A binder at this site on pseudouridine-5-phosphate glycosidase from Alphaproteobacteria must cover a largely nonpolar surface of helices and loops while accommodating the charged and polar groups scattered across it.

Target sequence: MTVVSAGAKAILDIKKTLEVLETKGVPVITYQSDTLPAFWSRDSGIPASLRADTPKQLAQHARMRTVLGGGTLIANPVPKKAEIPRLEMEIHIATALKDADKNGISAKAVTPYLLGRILELTQGKSLATNIALVANNAKLAAQIAVEDARL

Starting nanobody, numbered sequentially rather than by an antibody scheme: QVQLQESGGGLVQAGGSLRLSCAAAGRTNGDFLIGWFRQAPGKEREFVGTMNGINGRTYYADSVKGRFIISRDNAKNTVYLQMNSLKPEDTAVYYCAANEFDEERGEFLVYWGQGTQVTVSS

Here is the predicted structure of the unmutated complex.
Amino acid sequence: MTVVSAGAKAILDIKKTLEVLETKGVPVITYQSDTLPAFWSRDSGIPASLRADTPKQLAQHARMRTVLGGGTLIANPVPKKAEIPRLEMEIHIATALKDADKNGISAKAVTPYLLGRILELTQGKSLATNIALVANNAKLAAQIAVEDARL
Amino acid sequence: QVQLQESGGGLVQAGGSLRLSCAAAGRTNGDFLIGWFRQAPGKEREFVGTMNGINGRTYYADSVKGRFIISRDNAKNTVYLQMNSLKPEDTAVYYCAANEFDEERGEFLVYWGQGTQVTVSS
Repeated sequence: MTVVSAGAKAILDIKKTLEVLETKGVPVITYQSDTLPAFWSRDSGIPASLRADTPKQLAQHARMRTVLGGGTLIANPVPKKAEIPRLEMEIHIATALKDADKNGISAKAVTPYLLGRILELTQGKSLATNIALVANNAKLAAQIAVEDARL
Repeated sequence: QVQLQESGGGLVQAGGSLRLSCAAAGRTNGDFLIGWFRQAPGKEREFVGTMNGINGRTYYADSVKGRFIISRDNAKNTVYLQMNSLKPEDTAVYYCAANEFDEERGEFLVYWGQGTQVTVSS
């Protein structure tokens, strides 16, 4: 499985991040969803262009990309039990961005600042959600590796 | 890569104080988010407090506000949790955690310490 940097501030603007990946020729495959996830939320409201429903399908895509000499981004939603609803999360992000602007936070400091502010606004839930997302991604990566070994 | 190690836990009587430390290795600046969490037996892990790595602003859960203080020592790459006026209900395993977003990989990175036991006797 291959992961390629988004190059943009993905947390802030998923649509712009997709545009950057398309410019770099990096396909984005959403796992078991018709819409892209939004990190803390399962559903960003942005339609997925590619969907896979099984780890085998993901392994087949990854093998094809290796032959063609490129990377692939797999967008795996956070488990439902751990998500923060999209509309609630959008309010927190907007608040955090407003606070960053008021305090002169810019450039490379924006993302670390936002993570801290969002943790405060969600009273710790945003970190709990990120932990669940990382674990879910590791599980899927292992399943993909098992299927790849069978091809 | 970041490794976090808590220390300073122990047994203390109600009304007492204890200072926990979270030492970070691998990354050396203050751009990490540092959050403190705790888990009492049979309960879900709960948020205790956080310090924003950029501006040092702190925020605390209501249950500990006014009693716990987060501070940092950048030279030692260490964050502290000063716990004052301890109550038996503060008995838990305390964890520090760091969270960052890897812009190059487009993914979150989460780091946990191993936890340190705090026991407050009545």

All structures and changes in binding described here are computed, not measured.

## Mutant 1

Under Asp31→Ser/Arg57→Lys, predicted affinity barely moves, and the starting design remains the running best. Ser31 in CDR1 rests against target Pro112, as aspartate did. In CDR2, Arg57 lies near the like-charged target Arg117, whereas lysine has no steady partner. Any relief of repulsion brings no net gain.

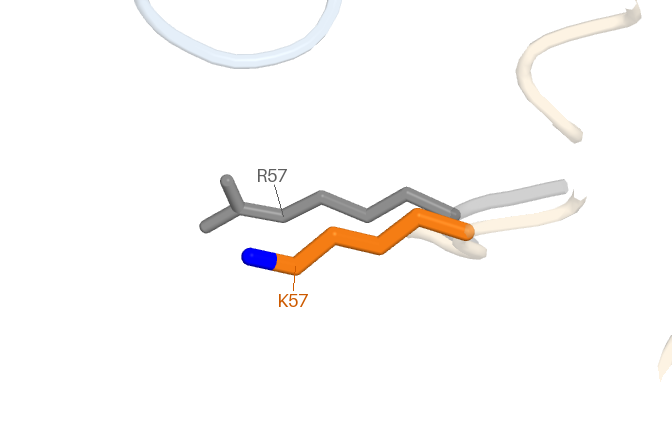
Arg57→Lys, with the old side chain gray and the new orange; target residues, blue in other close-ups, are too distant to appear. Dashes in these pictures mark polar contacts in a single prediction; only those that persist from model to model count as bonds in the text.

## Mutant 2

Carrying Leu33→Val/Phe108→Asn, the binder is impaired in predicted binding relative to the running best. Phe108 in CDR3 nestles among target Ile11, Phe39, Trp40, Leu115, Asn130 and Leu133, while asparagine reaches only Val134. Vacating this mostly hydrophobic pocket probably hurts, although position 33 also trades target Gly116 for Leu127.

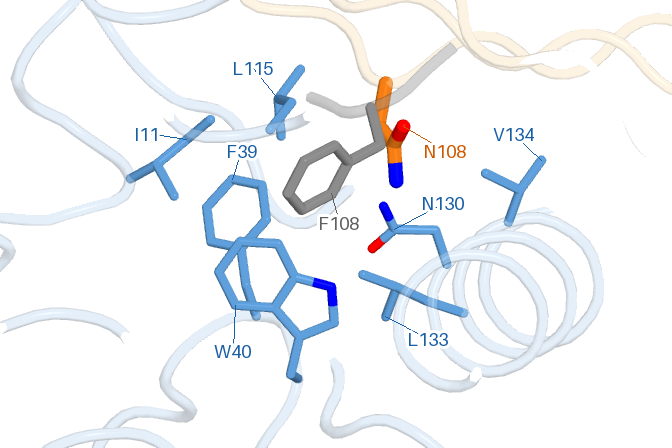
Phe108→Asn with target Ile11, Phe39, Trp40, Leu115 and Val134.

## Mutant 3

Gly106→Gln/Phe108→Tyr sends computed binding far below the running best. No reliable pose emerges, so contacts cannot explain the loss. The pocket around Phe108 may tolerate a hydroxyl poorly, but glutamine could also be responsible.

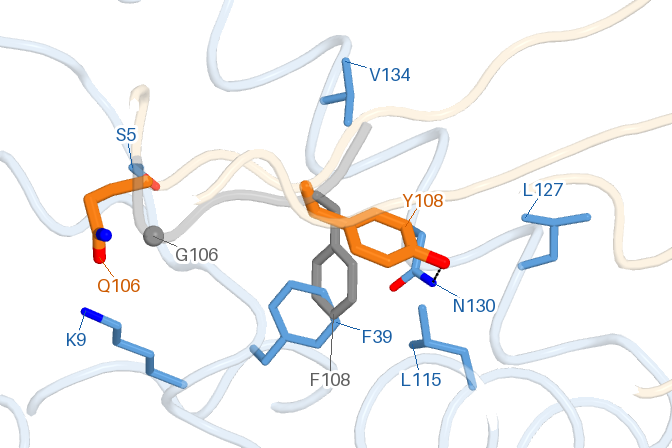
Gly106→Gln/Phe108→Tyr with target Ser5, Phe39, Leu115 and Asn130.

## Mutant 4

Gly53→His/Ile54→Phe is predicted to benefit binding, and this CDR2 pair is carried forward. His53 hydrogen-bonds to the backbone of target Pro112, where glycine had no stable contact, and Phe54 covers target Pro112 and Tyr113 as isoleucine did. Binder Asn52 and Asn55 gain hydrogen bonds to target Glu120, suggesting a better seated loop.

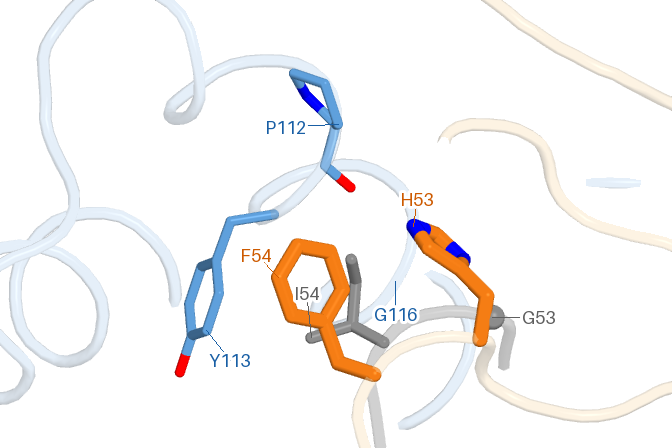
Gly53→His/Ile54→Phe with target Pro112, Tyr113 and Gly116.

## Mutant 5

With Tyr59→Phe/Gly106→Trp, the modelled hold on the target tightens, and both substitutions are kept. Gly106 only grazes target Phe39. Tryptophan lies against target Val4, Ala10, Ile14, Thr17, Phe39 and Leu73 and hydrogen-bonds to the Ala10 backbone. Burying this largely nonpolar patch is the likelier cause, since either residue at 59 contacts target Glu120.

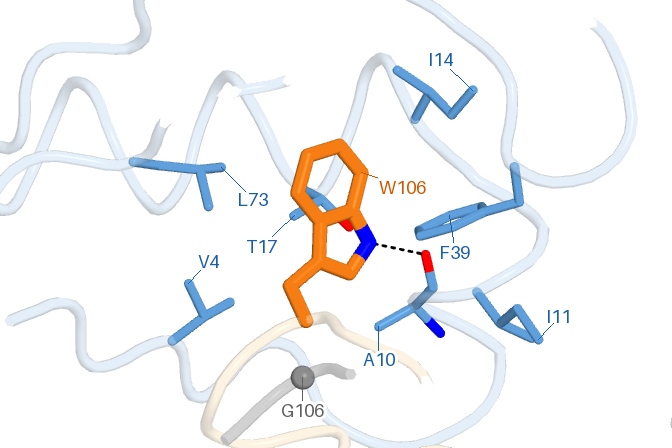
Gly106→Trp with target Val4, Ala10, Ile14, Thr17, Phe39 and Leu73.

## Mutant 6

By the model's reckoning, the Phe54→Ile/Phe59→Tyr mutant is a weaker binder than the running best. Ile54 still meets target Pro112 and Tyr113, while position 59 shifts from target Glu120 to Gln123. These modest differences do not reveal which reversion matters.

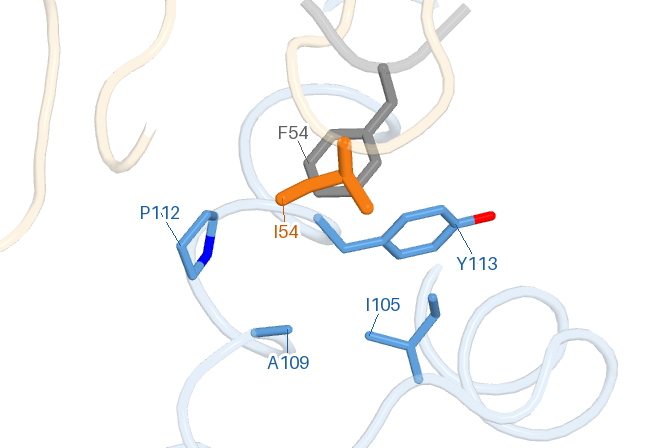
Phe54→Ile with target Ile105, Ala109, Pro112 and Tyr113.

## Mutant 7

Under Phe101→Leu/Leu109→Met, predicted affinity falls steeply. Leu101 in CDR3 keeps the ring's partners, target Ile11, Phe39 and Thr111, and position 109 loses only a glancing contact with target Val134. Leucine may fill the space less well; binder Asn52 and Asn55 also lose hydrogen bonds to the target.

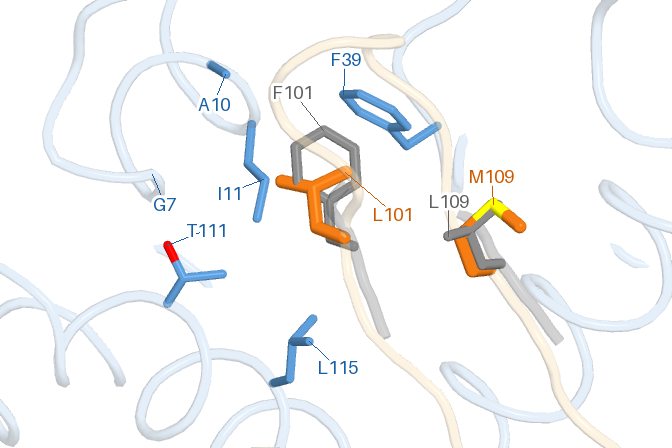
Phe101→Leu/Leu109→Met with target Ile11, Phe39 and Thr111.

## Mutant 8

Carrying Gly30→Ser/Asn99→Leu, the binder improves in predicted binding and becomes the running best. Asn99 in CDR3 contacts target Leu127 and hydrogen-bonds to Asn130; leucine gives up that bond and rests against both. Nonpolar packing may be worth more here, although Ser30, which loses a faint contact with target Pro112, could contribute.

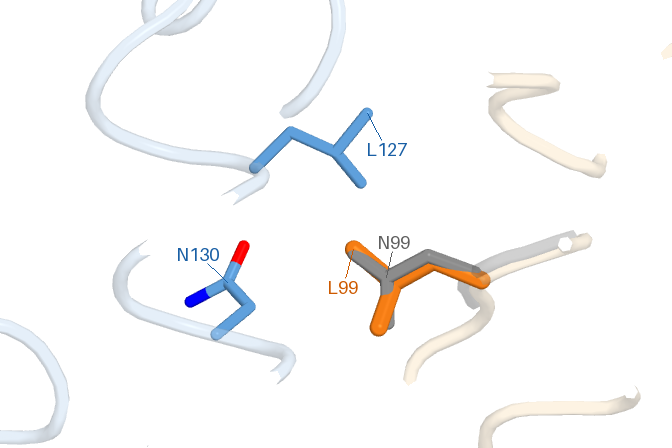
Asn99→Leu with target Leu127 and Asn130.

## Mutant 9

Phe59→Tyr/Trp106→Gly takes computed binding down from the running best. Glycine gives up the hydrogen bond to target Ala10 and the packing around Ile14, Thr17 and Leu73, which probably dominates. Tyr59 keeps target Glu120 but loses Gln123.

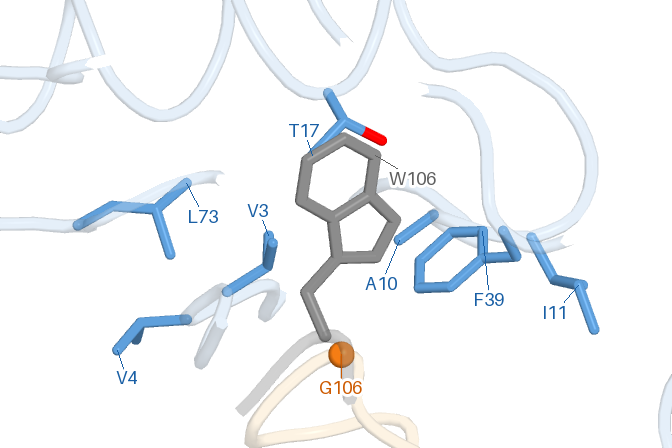
Trp106→Gly with target Ala10, Thr17, Phe39 and Leu73.

## Mutant 10

Applied to this binder, Asp31→Pro/Thr50→Ile is predicted to be highly detrimental. Pro31 loses aspartate's contact with target Pro112, and binder His53 loses its hydrogen bond there. Ile50 retains threonine's partners, target Leu119 and Leu127. Proline may distort CDR1, or the larger isoleucine may crowd the interface.

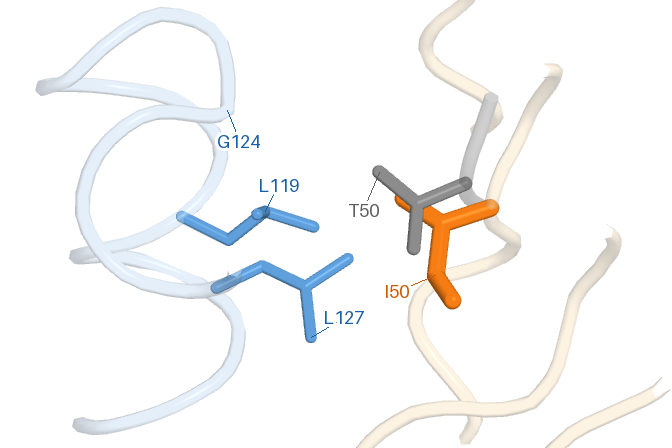
Thr50→Ile with target Leu119, Gly124 and Leu127.

## Mutant 11

With Gly35→Ser/Arg57→Lys, the modelled hold loosens. In the running best, Arg57 forms a salt bridge with target Glu120, which lysine merely touches. Position 35 stays marginal to the interface. Losing the bridge would fit the neutral result of mutant 1, where Arg57 had none to lose, but an effect of serine is not excluded.

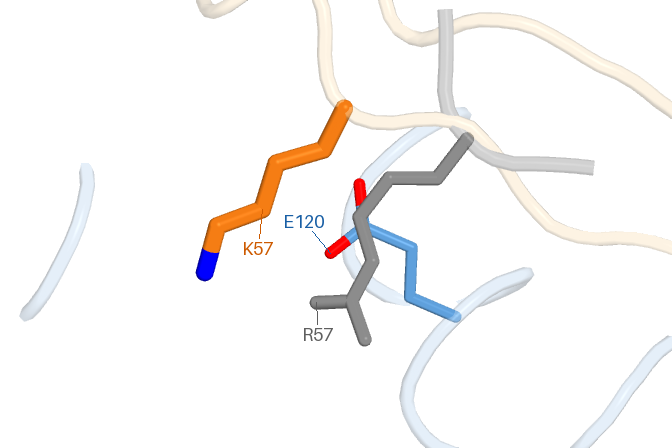
Arg57→Lys with target Glu120.

## Mutant 12

The Asp31→Thr/Leu33→Met/Phe101→Ile mutant is computed to be a much weaker binder than the running best. The original residues contact target Pro112, Leu115 and the Ile11, Phe39 and Thr111 cluster, respectively. The mutant cannot be placed with confidence, so the cause is unresolved.

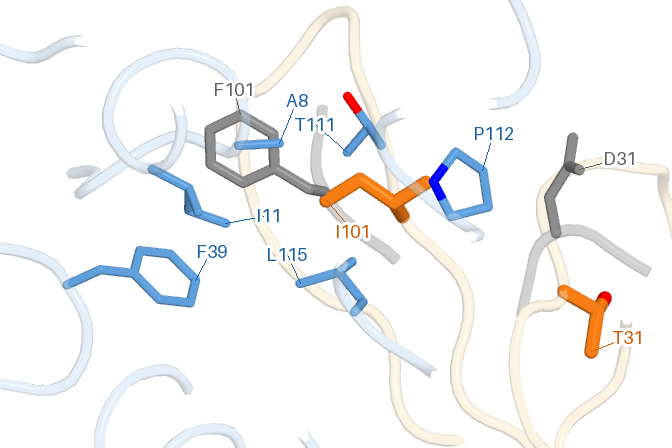
Asp31→Thr/Phe101→Ile with target Ile11, Phe39, Thr111 and Pro112.

## Mutant 13

Under Phe54→Asn/Glu104→Ser, predicted affinity is about level, and the running best stands. Asn54 replaces packing against target Pro112 and Tyr113 with a hydrogen bond to the Pro112 backbone, while position 104 loses its main-chain bond to target Val4. The changes may offset each other, and a ring at 54 appears dispensable.

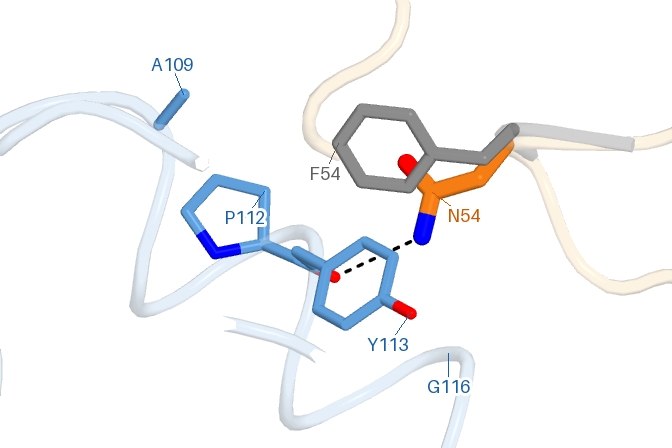
Phe54→Asn with target Ala109, Pro112, Tyr113 and Gly116.

## Mutant 14

Carrying Asn29→Ser/Glu107→Gln/Val110→Ala, the binder gains in predicted binding, and all three substitutions are retained. Position 29 stays off the target, Gln107 newly brushes target Leu73, and Ala110 keeps target Val134 but loses Ile131. Binder Glu103 adds packing against target Thr111. These contacts do not clearly explain the gain.

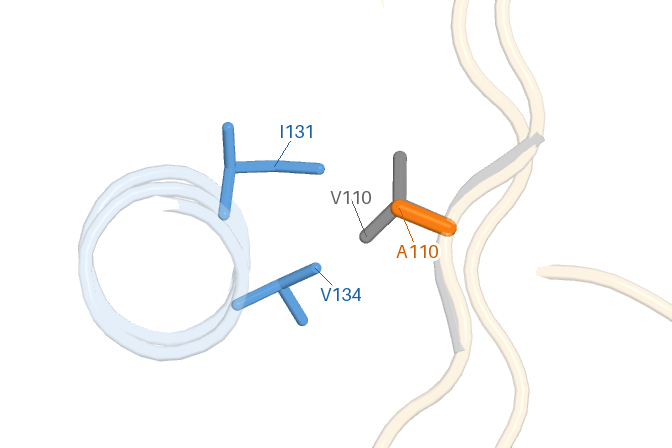
Val110→Ala with target Ile131 and Val134.

## Mutant 15

Phe101→Tyr/Trp106→Gly lowers computed binding relative to the running best. Tyr101 preserves contact with target Ile11, Phe39 and Thr111. Glycine again abandons the tryptophan's patch, and binder Glu104 loses its backbone bond to target Val4. The missing tryptophan is the likelier cause, though the added hydroxyl is not tested alone.

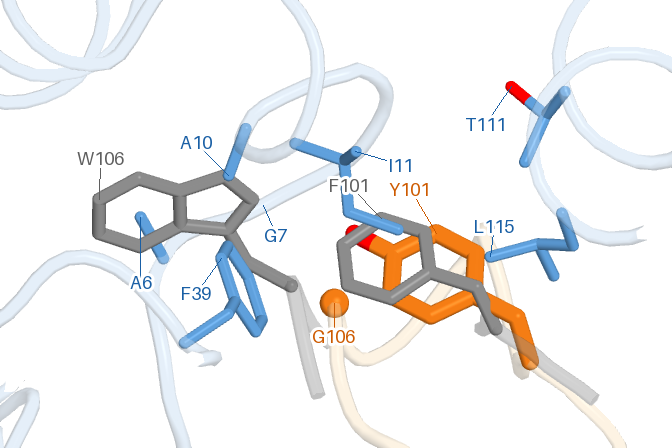
Phe101→Tyr/Trp106→Gly with target Ala10, Ile11, Phe39 and Thr111.

## Mutant 16

Thr50→Ala/Glu104→Asp/Phe108→Val is predicted to be strongly detrimental to binding. Val108 touches target Phe39 and Val134 but no longer reaches Ile11, Trp40, Leu115 or Asn130. Ala50 loses target Leu127, and Asp104 loses the bond to target Val4. All three side chains shrink, and the underfilled pocket at 108 plausibly costs most.

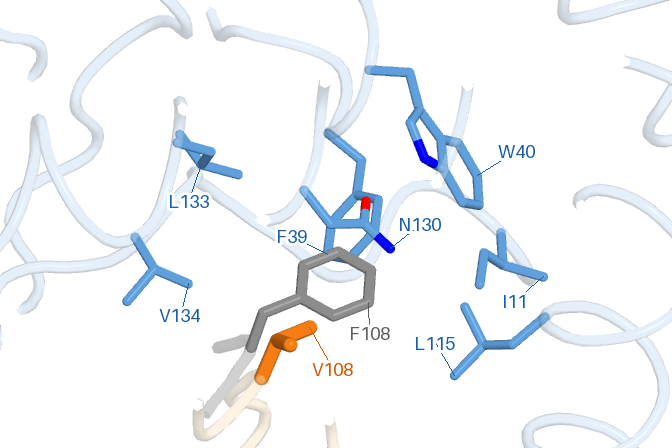
Phe108→Val with target Ile11, Phe39, Trp40, Leu115 and Val134.

## The final design

The best design overall is mutant 14, predicted to bind far better than the start. It combines Asn29→Ser/Gly30→Ser in CDR1, Gly53→His/Ile54→Phe/Tyr59→Phe in CDR2 and Asn99→Leu/Gly106→Trp/Glu107→Gln/Val110→Ala in CDR3.

Final sequence: QVQLQESGGGLVQAGGSLRLSCAAAGRTSSDFLIGWFRQAPGKEREFVGTMNHFNGRTFYADSVKGRFIISRDNAKNTVYLQMNSLKPEDTAVYYCAALEFDEERWQFLAYWGQGTQVTVSS

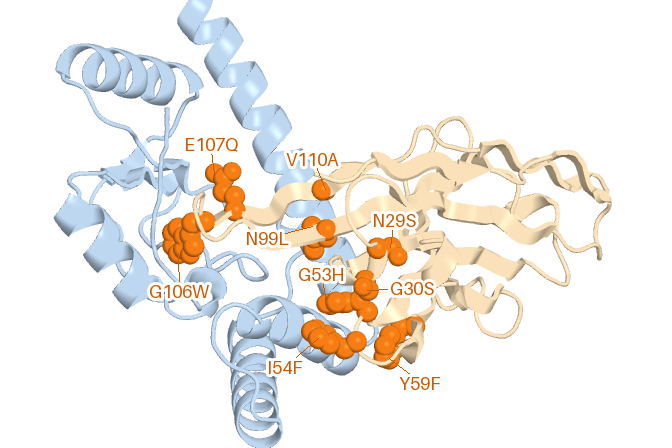
The final complex, with the target pale blue, the binder pale orange and side chains that differ from the start as orange spheres.

Because every substitution comes with others, preferences at single positions are inferences. The predictions chiefly favor large aromatic CDR3 side chains around target Phe39: Phe101, Phe108 and Trp106, the last combining broad packing with a hydrogen bond to the target backbone. Beside them, they favor a nonpolar Leu99 against target Leu127, and a small residue suffices at 110.

In CDR2, they favor hydrogen bonding from His53 to the backbone of target Pro112, and Asn52, Asn55, Arg57 and Phe59 around target Glu120. Position 54 appears to accept either a ring or a polar amide.

The predictions disfavor designs with smaller or more polar residues at 108, aliphatic residues at 101, glycine at 106, or Pro31 combined with Ile50.